# Shaping a minibinder against a RinA family regulator

The target was a phage transcriptional regulator of the RinA family from Weissella, or possibly one domain of it. The site lay mostly on its helices, where hydrophobic side chains sit among charged and polar ones.

The target sequence: MADKLDHILSDYFTGKLEANIKLRKLELSHHTNHDDNVGGGRMQNNIVRNTETTMLKVESDRLIQDWLYASQVIELMFALELDNVQRIIKARYGQRRTWIDISMSEHVDVRTVIRWRDDFKNKLKRPLKNVL

The starting binder, 63 residues with two helices joined by a loop: HFSEALAELRAFIAEILRILREFREREREPPPDPPEAEETRARLRAIAFAAFDEYQERRNRNQ

A model of the two together, with the target as the first chain:
Amino acid sequence: MADKLDHILSDYFTGKLEANIKLRKLELSHHTNHDDNVGGGRMQNNIVRNTETTMLKVESDRLIQDWLYASQVIELMFALELDNVQRIIKARYGQRRTWIDISMSEHVDVRTVIRWRDDFKNKLKRPLKNVL
Amino acid sequence: HFSEALAELRAFIAEILRILREFREREREPPPDPPEAEETRARLRAIAFAAFDEYQERRNRNQ
Repeated sequence: MADKLDHILSDYFTGKLEANIKLRKLELSHHTNHDDNVGGGRMQNNIVRNTETTMLKVESDRLIQDWLYASQVIELMFALELDNVQRIIKARYGQRRTWIDISMSEHVDVRTVIRWRDDFKNKLKRPLKNVL
Repeated sequence: HFSEALAELRAFIAEILRILREFREREREPPPDPPEAEETRARLRAIAFAAFDEYQERRNRNQ
């Protein structure tokens, strides 16, 4: 069974994590504009303040912060791996290939490929424990 | 407050990624000594973990 770390890795390598961040930013922008329209009072010539308010909401939004942090952790820890590990991680999480397919194309025993993935996941557990 | 901590981490990570790009170019052209290459990666990994721990500590205090 895939754990929470497998889910966020899949989201990262498929681009879904980046899409979630963008969609959340749009959601916060819509909520800000809705509040201004409902809040009453004179709101003319407040475009600059609405932009600043949206920027502050995005900068303080805990979900966006956690997603950006997770993305940065994965990017760096992935970049620190050797090329062979990077290939199998991309193949598994970005291309959703089976371990047997990856093992055959890399000419490496399937248990070794899974060990490489497990070693990578283990390095992510501590920095991501509060985000998962 | 969280925004500042995250921005500092992002800048620090960007610097590490720049160093890694330079290191990878050397690894590709001439094959590097595997112990030296692994030592450099291990050092960068340790530095990264320290930065992650500091960020997470600051995040948890501000909840």

Every structure here was computed, as was every verdict on whether a mutation strengthened, weakened or maintained binding; nothing was measured. Each variant was built on the best design so far and compared with it.

## The two binder helices

We begin with L6F, in the binder's first helix. The starting design could not be placed reliably on the target, so L6 had no known partners. Predicted binding stayed about level. The variant could not be placed either, and was set aside.

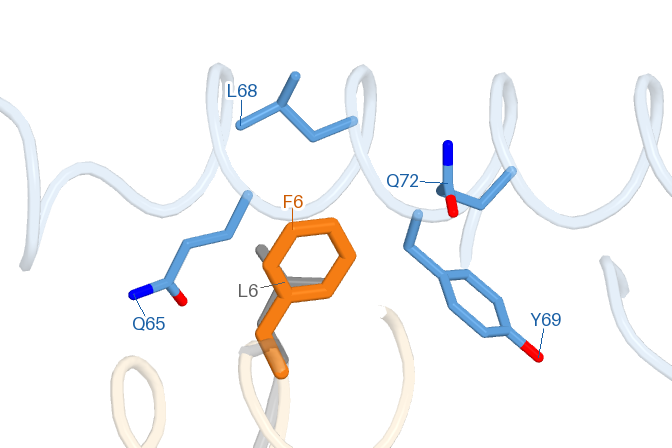
L6F with target Q65, L68, Y69 and Q72, showing the old side chain in gray, the new one in orange and the target's residues in blue. Dashes in these pictures mark polar contacts in a single prediction; some don't hold up in repeat predictions, and the text doesn't count them.

Next came F2Y in the first helix and Q56I in the second, again with no contacts to go on. The pair was predicted to leave binding much as it was. The pose remained uncertain, and neither was kept.

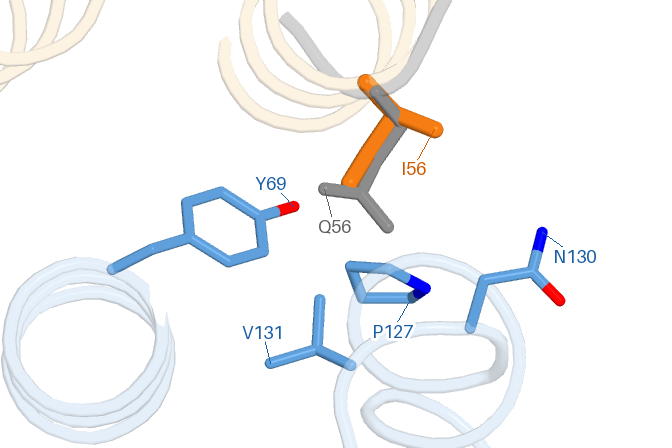
Q56I with target Y69, P127, N130 and V131.

R28A and R59M removed positive charges from the binder's loop and second helix. Neither arginine had a known partner. Once more, predicted binding hardly moved and no dependable pose emerged, so the starting design stood.

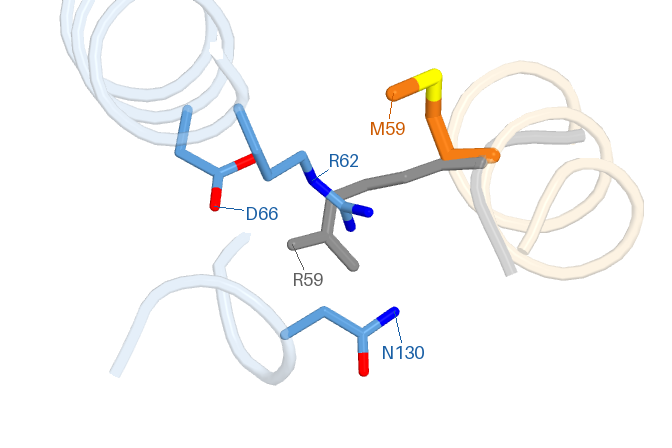
R59M with target R62, D66 and N130.

F2L and F49Y then replaced a phenylalanine in each of the still unplaced helices. This variant was predicted to improve binding, and became the best design so far. Now there was an interface to look at. Binder L2 rested against target Q65, while Y49 packed against target M77 and P127 and hydrogen-bonded to the backbone of K123. Tyrosine's hydroxyl may have helped fix the orientation, but we cannot divide the credit between the two mutations.

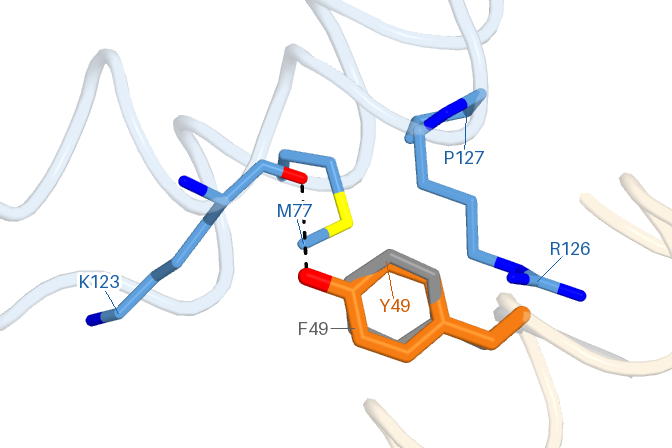
F49Y with target M77, K123, R126 and P127.

## The second helix and the loop

Consider R45Y. The binder's arginine lay against target M77 and K123, putting two positive charges close together. The swap was predicted to improve binding, and was carried forward. Y45 retained both contacts, added target L80, and hydrogen-bonded to E81 and K123. Probably a neutral ring relieved the repulsion while suiting both the greasy and the polar neighbours. Elsewhere, binder A48 met target L76, and R41 came near the like charge of K123. Binder R24 traded a salt bridge with target D83 for a hydrogen bond to the backbone of A79.

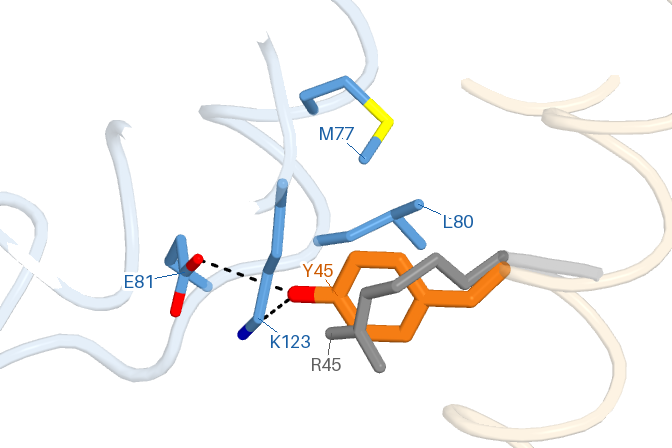
R45Y with target M77, L80, E81 and K123.

Along the same helix, I47M and Q56M came together. I47 had no lasting contact with the target, and Q56 leaned on target Y69. The prediction was for improved binding, so both stayed. M47 still had no steady partner, whereas M56 reached target V131 as well as Y69. Extra hydrophobic packing is a plausible reason, though M56 was never tested alone and its V131 contact came and went in later models.

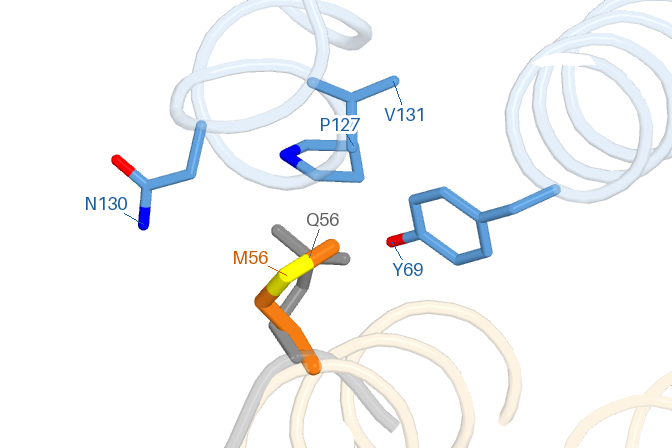
Q56M with target Y69, P127, N130 and V131.

In the binder's loop, D33T replaced an aspartate that only grazed target L82. Binding was predicted to be essentially unaffected, and the mutation was dropped. The threonine found no steady partner, suggesting that this position contributed little.

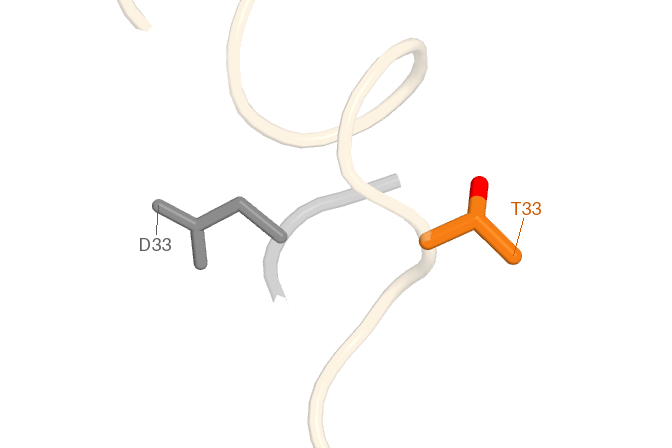
D33T, with the old binder laid onto the new pose and no target residue close enough to draw.

## The surface from Q72 to L80

L17Y and Y45L changed both helices at once. Binder L17 had packed against target E75 and L76. Y45 had covered M77, L80 and K123, with hydrogen bonds to K123 and the L80 backbone. The combination was predicted to impair binding severely, and was discarded. The binder no longer settled into a reliable pose. Leucine could not supply Y45's side-chain hydrogen bonds, and tyrosine may have crowded position 17; either or both could be responsible.

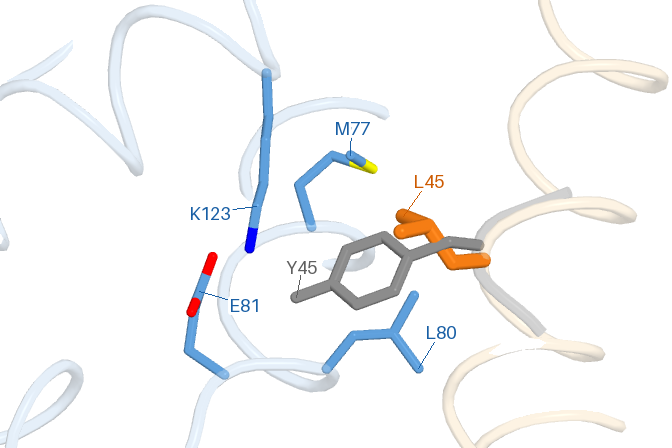
Y45L with target M77, L80, E81 and K123.

Now take R10I, in the first helix, where the arginine lay against target Q72 and formed a salt bridge with E75. Isoleucine was predicted to improve binding, giving a new best design so far. It kept the Q72 contact and gave up the salt bridge, so the contacts alone do not explain the gain. Perhaps a compact hydrophobic group packed at lower cost than a flexible, charged one.

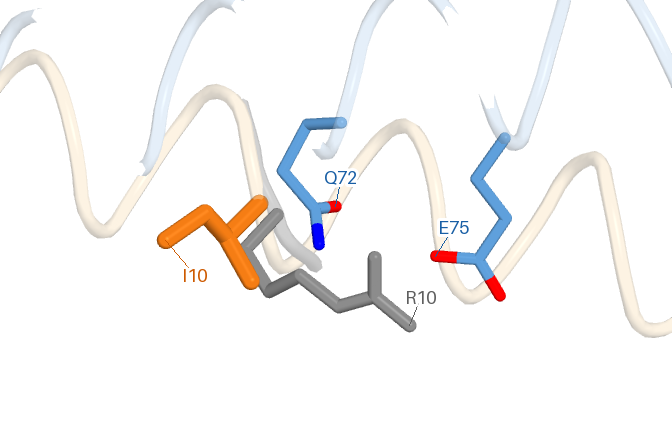
R10I with target Q72 and E75.

## Along the second helix

R59W replaced a binder arginine that formed a salt bridge with target D66 and a hydrogen bond to the N130 backbone. Predicted binding was about the same, and arginine stayed. The tryptophan hydrogen-bonded to D66 and packed against N130 and V131, which binder M56 also touched. The added packing may simply have offset the lost charge pair.

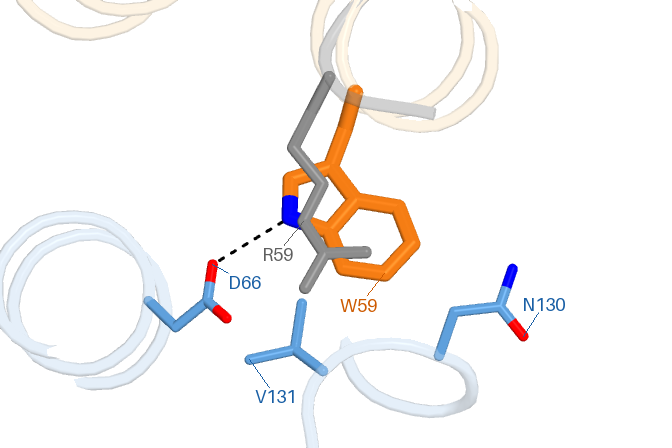
R59W with target D66, N130 and V131.

Y45W enlarged the ring that sat on target M77, L80 and K123 and hydrogen-bonded to the latter two. This was predicted to impair binding, and tyrosine was retained. Tryptophan touched all three residues plus E81, but made neither hydrogen bond. Additional packing, by binder Y49 on target R126 and M56 on V131, did not compensate. The likely lesson is that this pocket rewarded a well-placed hydroxyl over a larger ring.

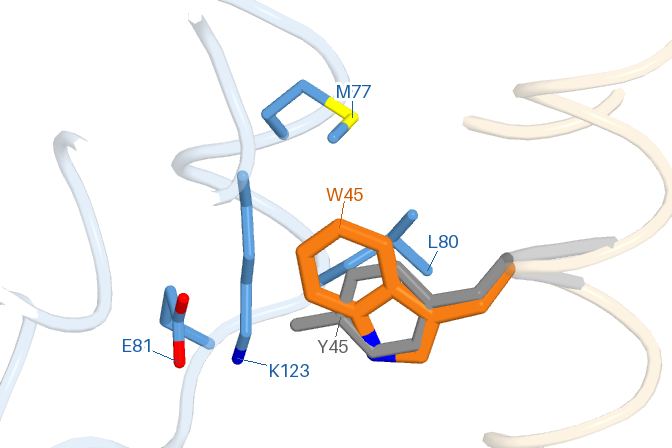
Y45W with target M77, L80, E81 and K123.

## The patch at Q65, L68 and Y69

Binder L6 by now nestled among target Q65, L68 and Y69. Shortening it with L6A was predicted to impair binding, so leucine stayed. Alanine only brushed Q65, and binder I10 lost target Q72, although F52 gained Y69. A methyl group was presumably too short to fill the space.

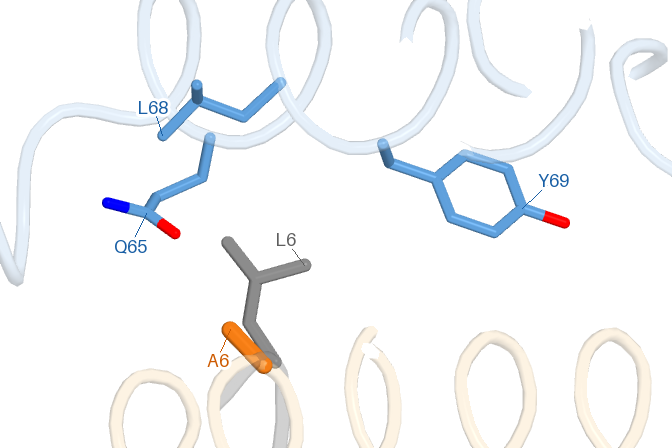
L6A with target Q65, L68 and Y69.

L6M offered the same three target residues a longer, more flexible side chain. It was predicted to preserve binding, and was not adopted. Methionine held on to L68 and Y69 without Q65, and binder F52 again met Y69. Comparable hydrophobic bulk apparently served about as well.

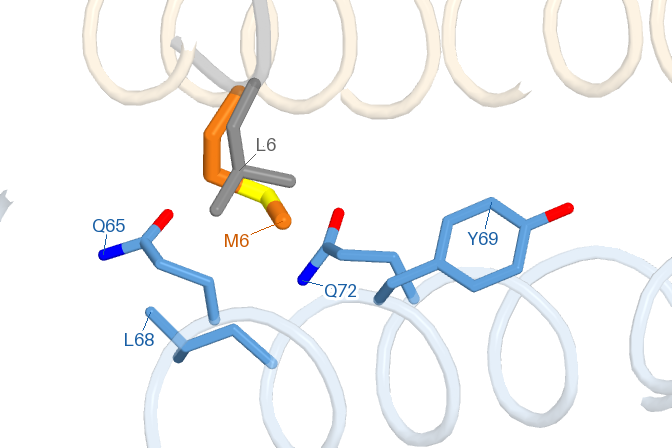
L6M with target Q65, L68, Y69 and Q72.

L6S put a small polar group in place of that same packed leucine. Here the mutation was predicted to impair binding sharply, and was rejected. Serine scarcely reached Q65. Binder L17 lost target L76 and R59 lost its bond to N130, while Y49 gained R126. Serine probably left the same gap as alanine and added a hydroxyl ill suited to it. The earlier L6F says little here, since that binder had no reliable pose.

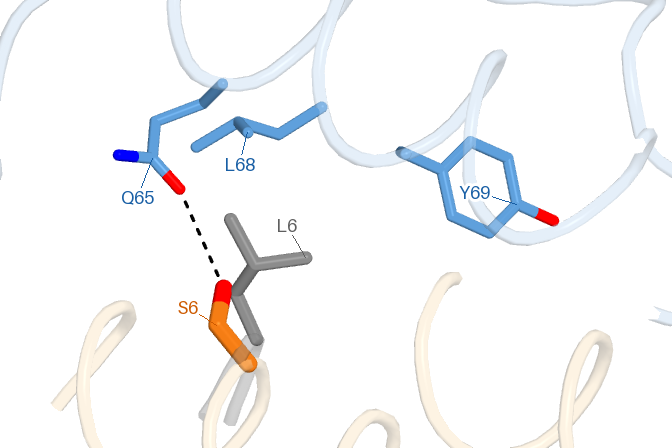
L6S with target Q65, L68 and Y69.

## The charged rim and the first helix

R24T and D53P altered a charged residue in each helix. Binder R24 had bonded to the backbone of target A79 and again paired with D83, while D53 formed a salt bridge with target R126. Together they were predicted to impair binding greatly, and neither was kept. No trustworthy pose remained. Proline disrupts helices, making D53P a natural suspect, but both charges vanished too, and neither mutation was isolated.

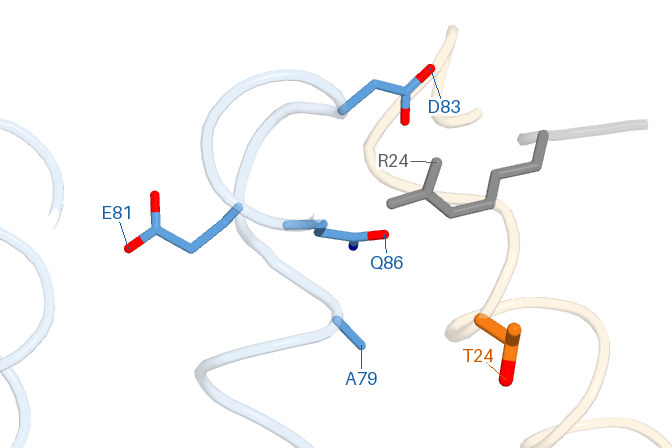
R24T, with the variant laid onto the earlier design's pose, beside target A79, E81, D83 and Q86.

R24K changed that same arginine, the partner of target A79 and D83, while keeping its charge. Predicted binding held roughly steady, and the best design so far was unchanged. Lysine lost both interactions and merely skimmed target Q86, which suggests that they were dispensable.

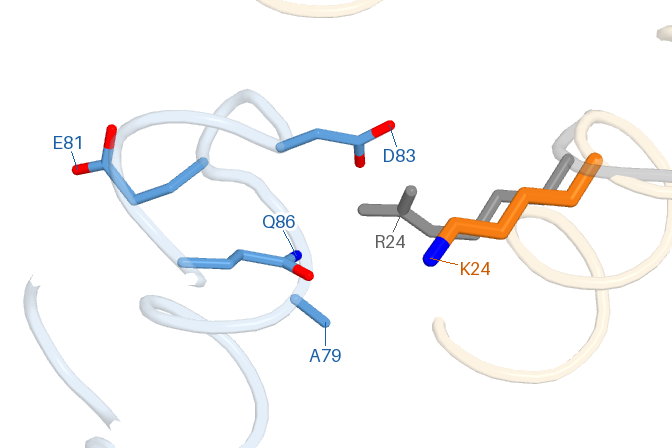
R24K with target A79, E81, D83 and Q86.

I13V was then combined with R24K. Binder I13 packed against target Q72 and L76, and R24 still held A79 and D83. This pair was predicted to improve binding, and both were kept. Valine touched the same two residues, and lysine only grazed D83. Binder F52 gained target Y69, while R59 lost its bond to N130. Since R24K alone had been neutral, the gain points to I13V, by itself or in combination. A smaller side chain may have let the helices seat better, though the contacts leave that open.

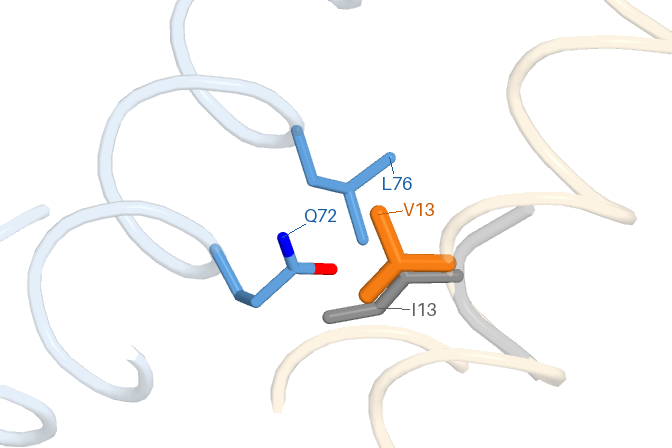
I13V with target Q72 and L76.

## What this target wants

That last variant was the best overall, carrying F2L, R10I, I13V, R24K, R45Y, I47M, F49Y and Q56M. It had a confidently modelled interface and was predicted to bind far better than the start.

Its sequence: HLSEALAELIAFVAEILRILREFKEREREPPPDPPEAEETRARLYAMAYAAFDEYMERRNRNQ

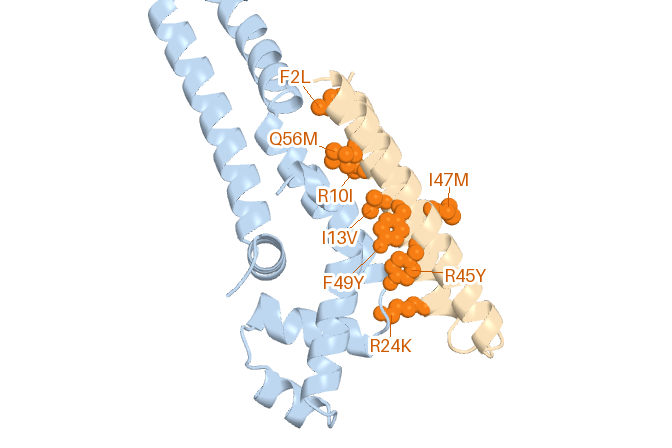
The final complex, with the target pale blue, the binder pale orange and the side chains that differ from the start as orange spheres.

The predictions favored an aliphatic face on the binder's first helix. That meant leucine or methionine at position 6 against target L68 and Y69, isoleucine at 10 against Q72, and valine at 13 against Q72 and L76. Binder L9, I16, L17 and L20 extended this face from target Y69 to L80.

On the second helix, they favored rings that both pack and hydrogen-bond: Y45 among target M77, L80, E81 and K123, and Y49 against M77, P127 and the K123 backbone, though Y49 was never tested alone. Binder F52, never varied, spanned target Y69, V73, L76, M77 and P127, with Y55 and M56 also covering Y69. Binder R41, D53 and R59 paired with target E81, R126 and D66, although the salt bridges at positions 10, 24 and 59 appeared expendable.

The predictions argued against small side chains at binder position 6, especially polar ones, and against arginine or tryptophan at 45. They also disfavored L17Y with Y45L, and R24T with D53P, although blame within each pair remained unresolved.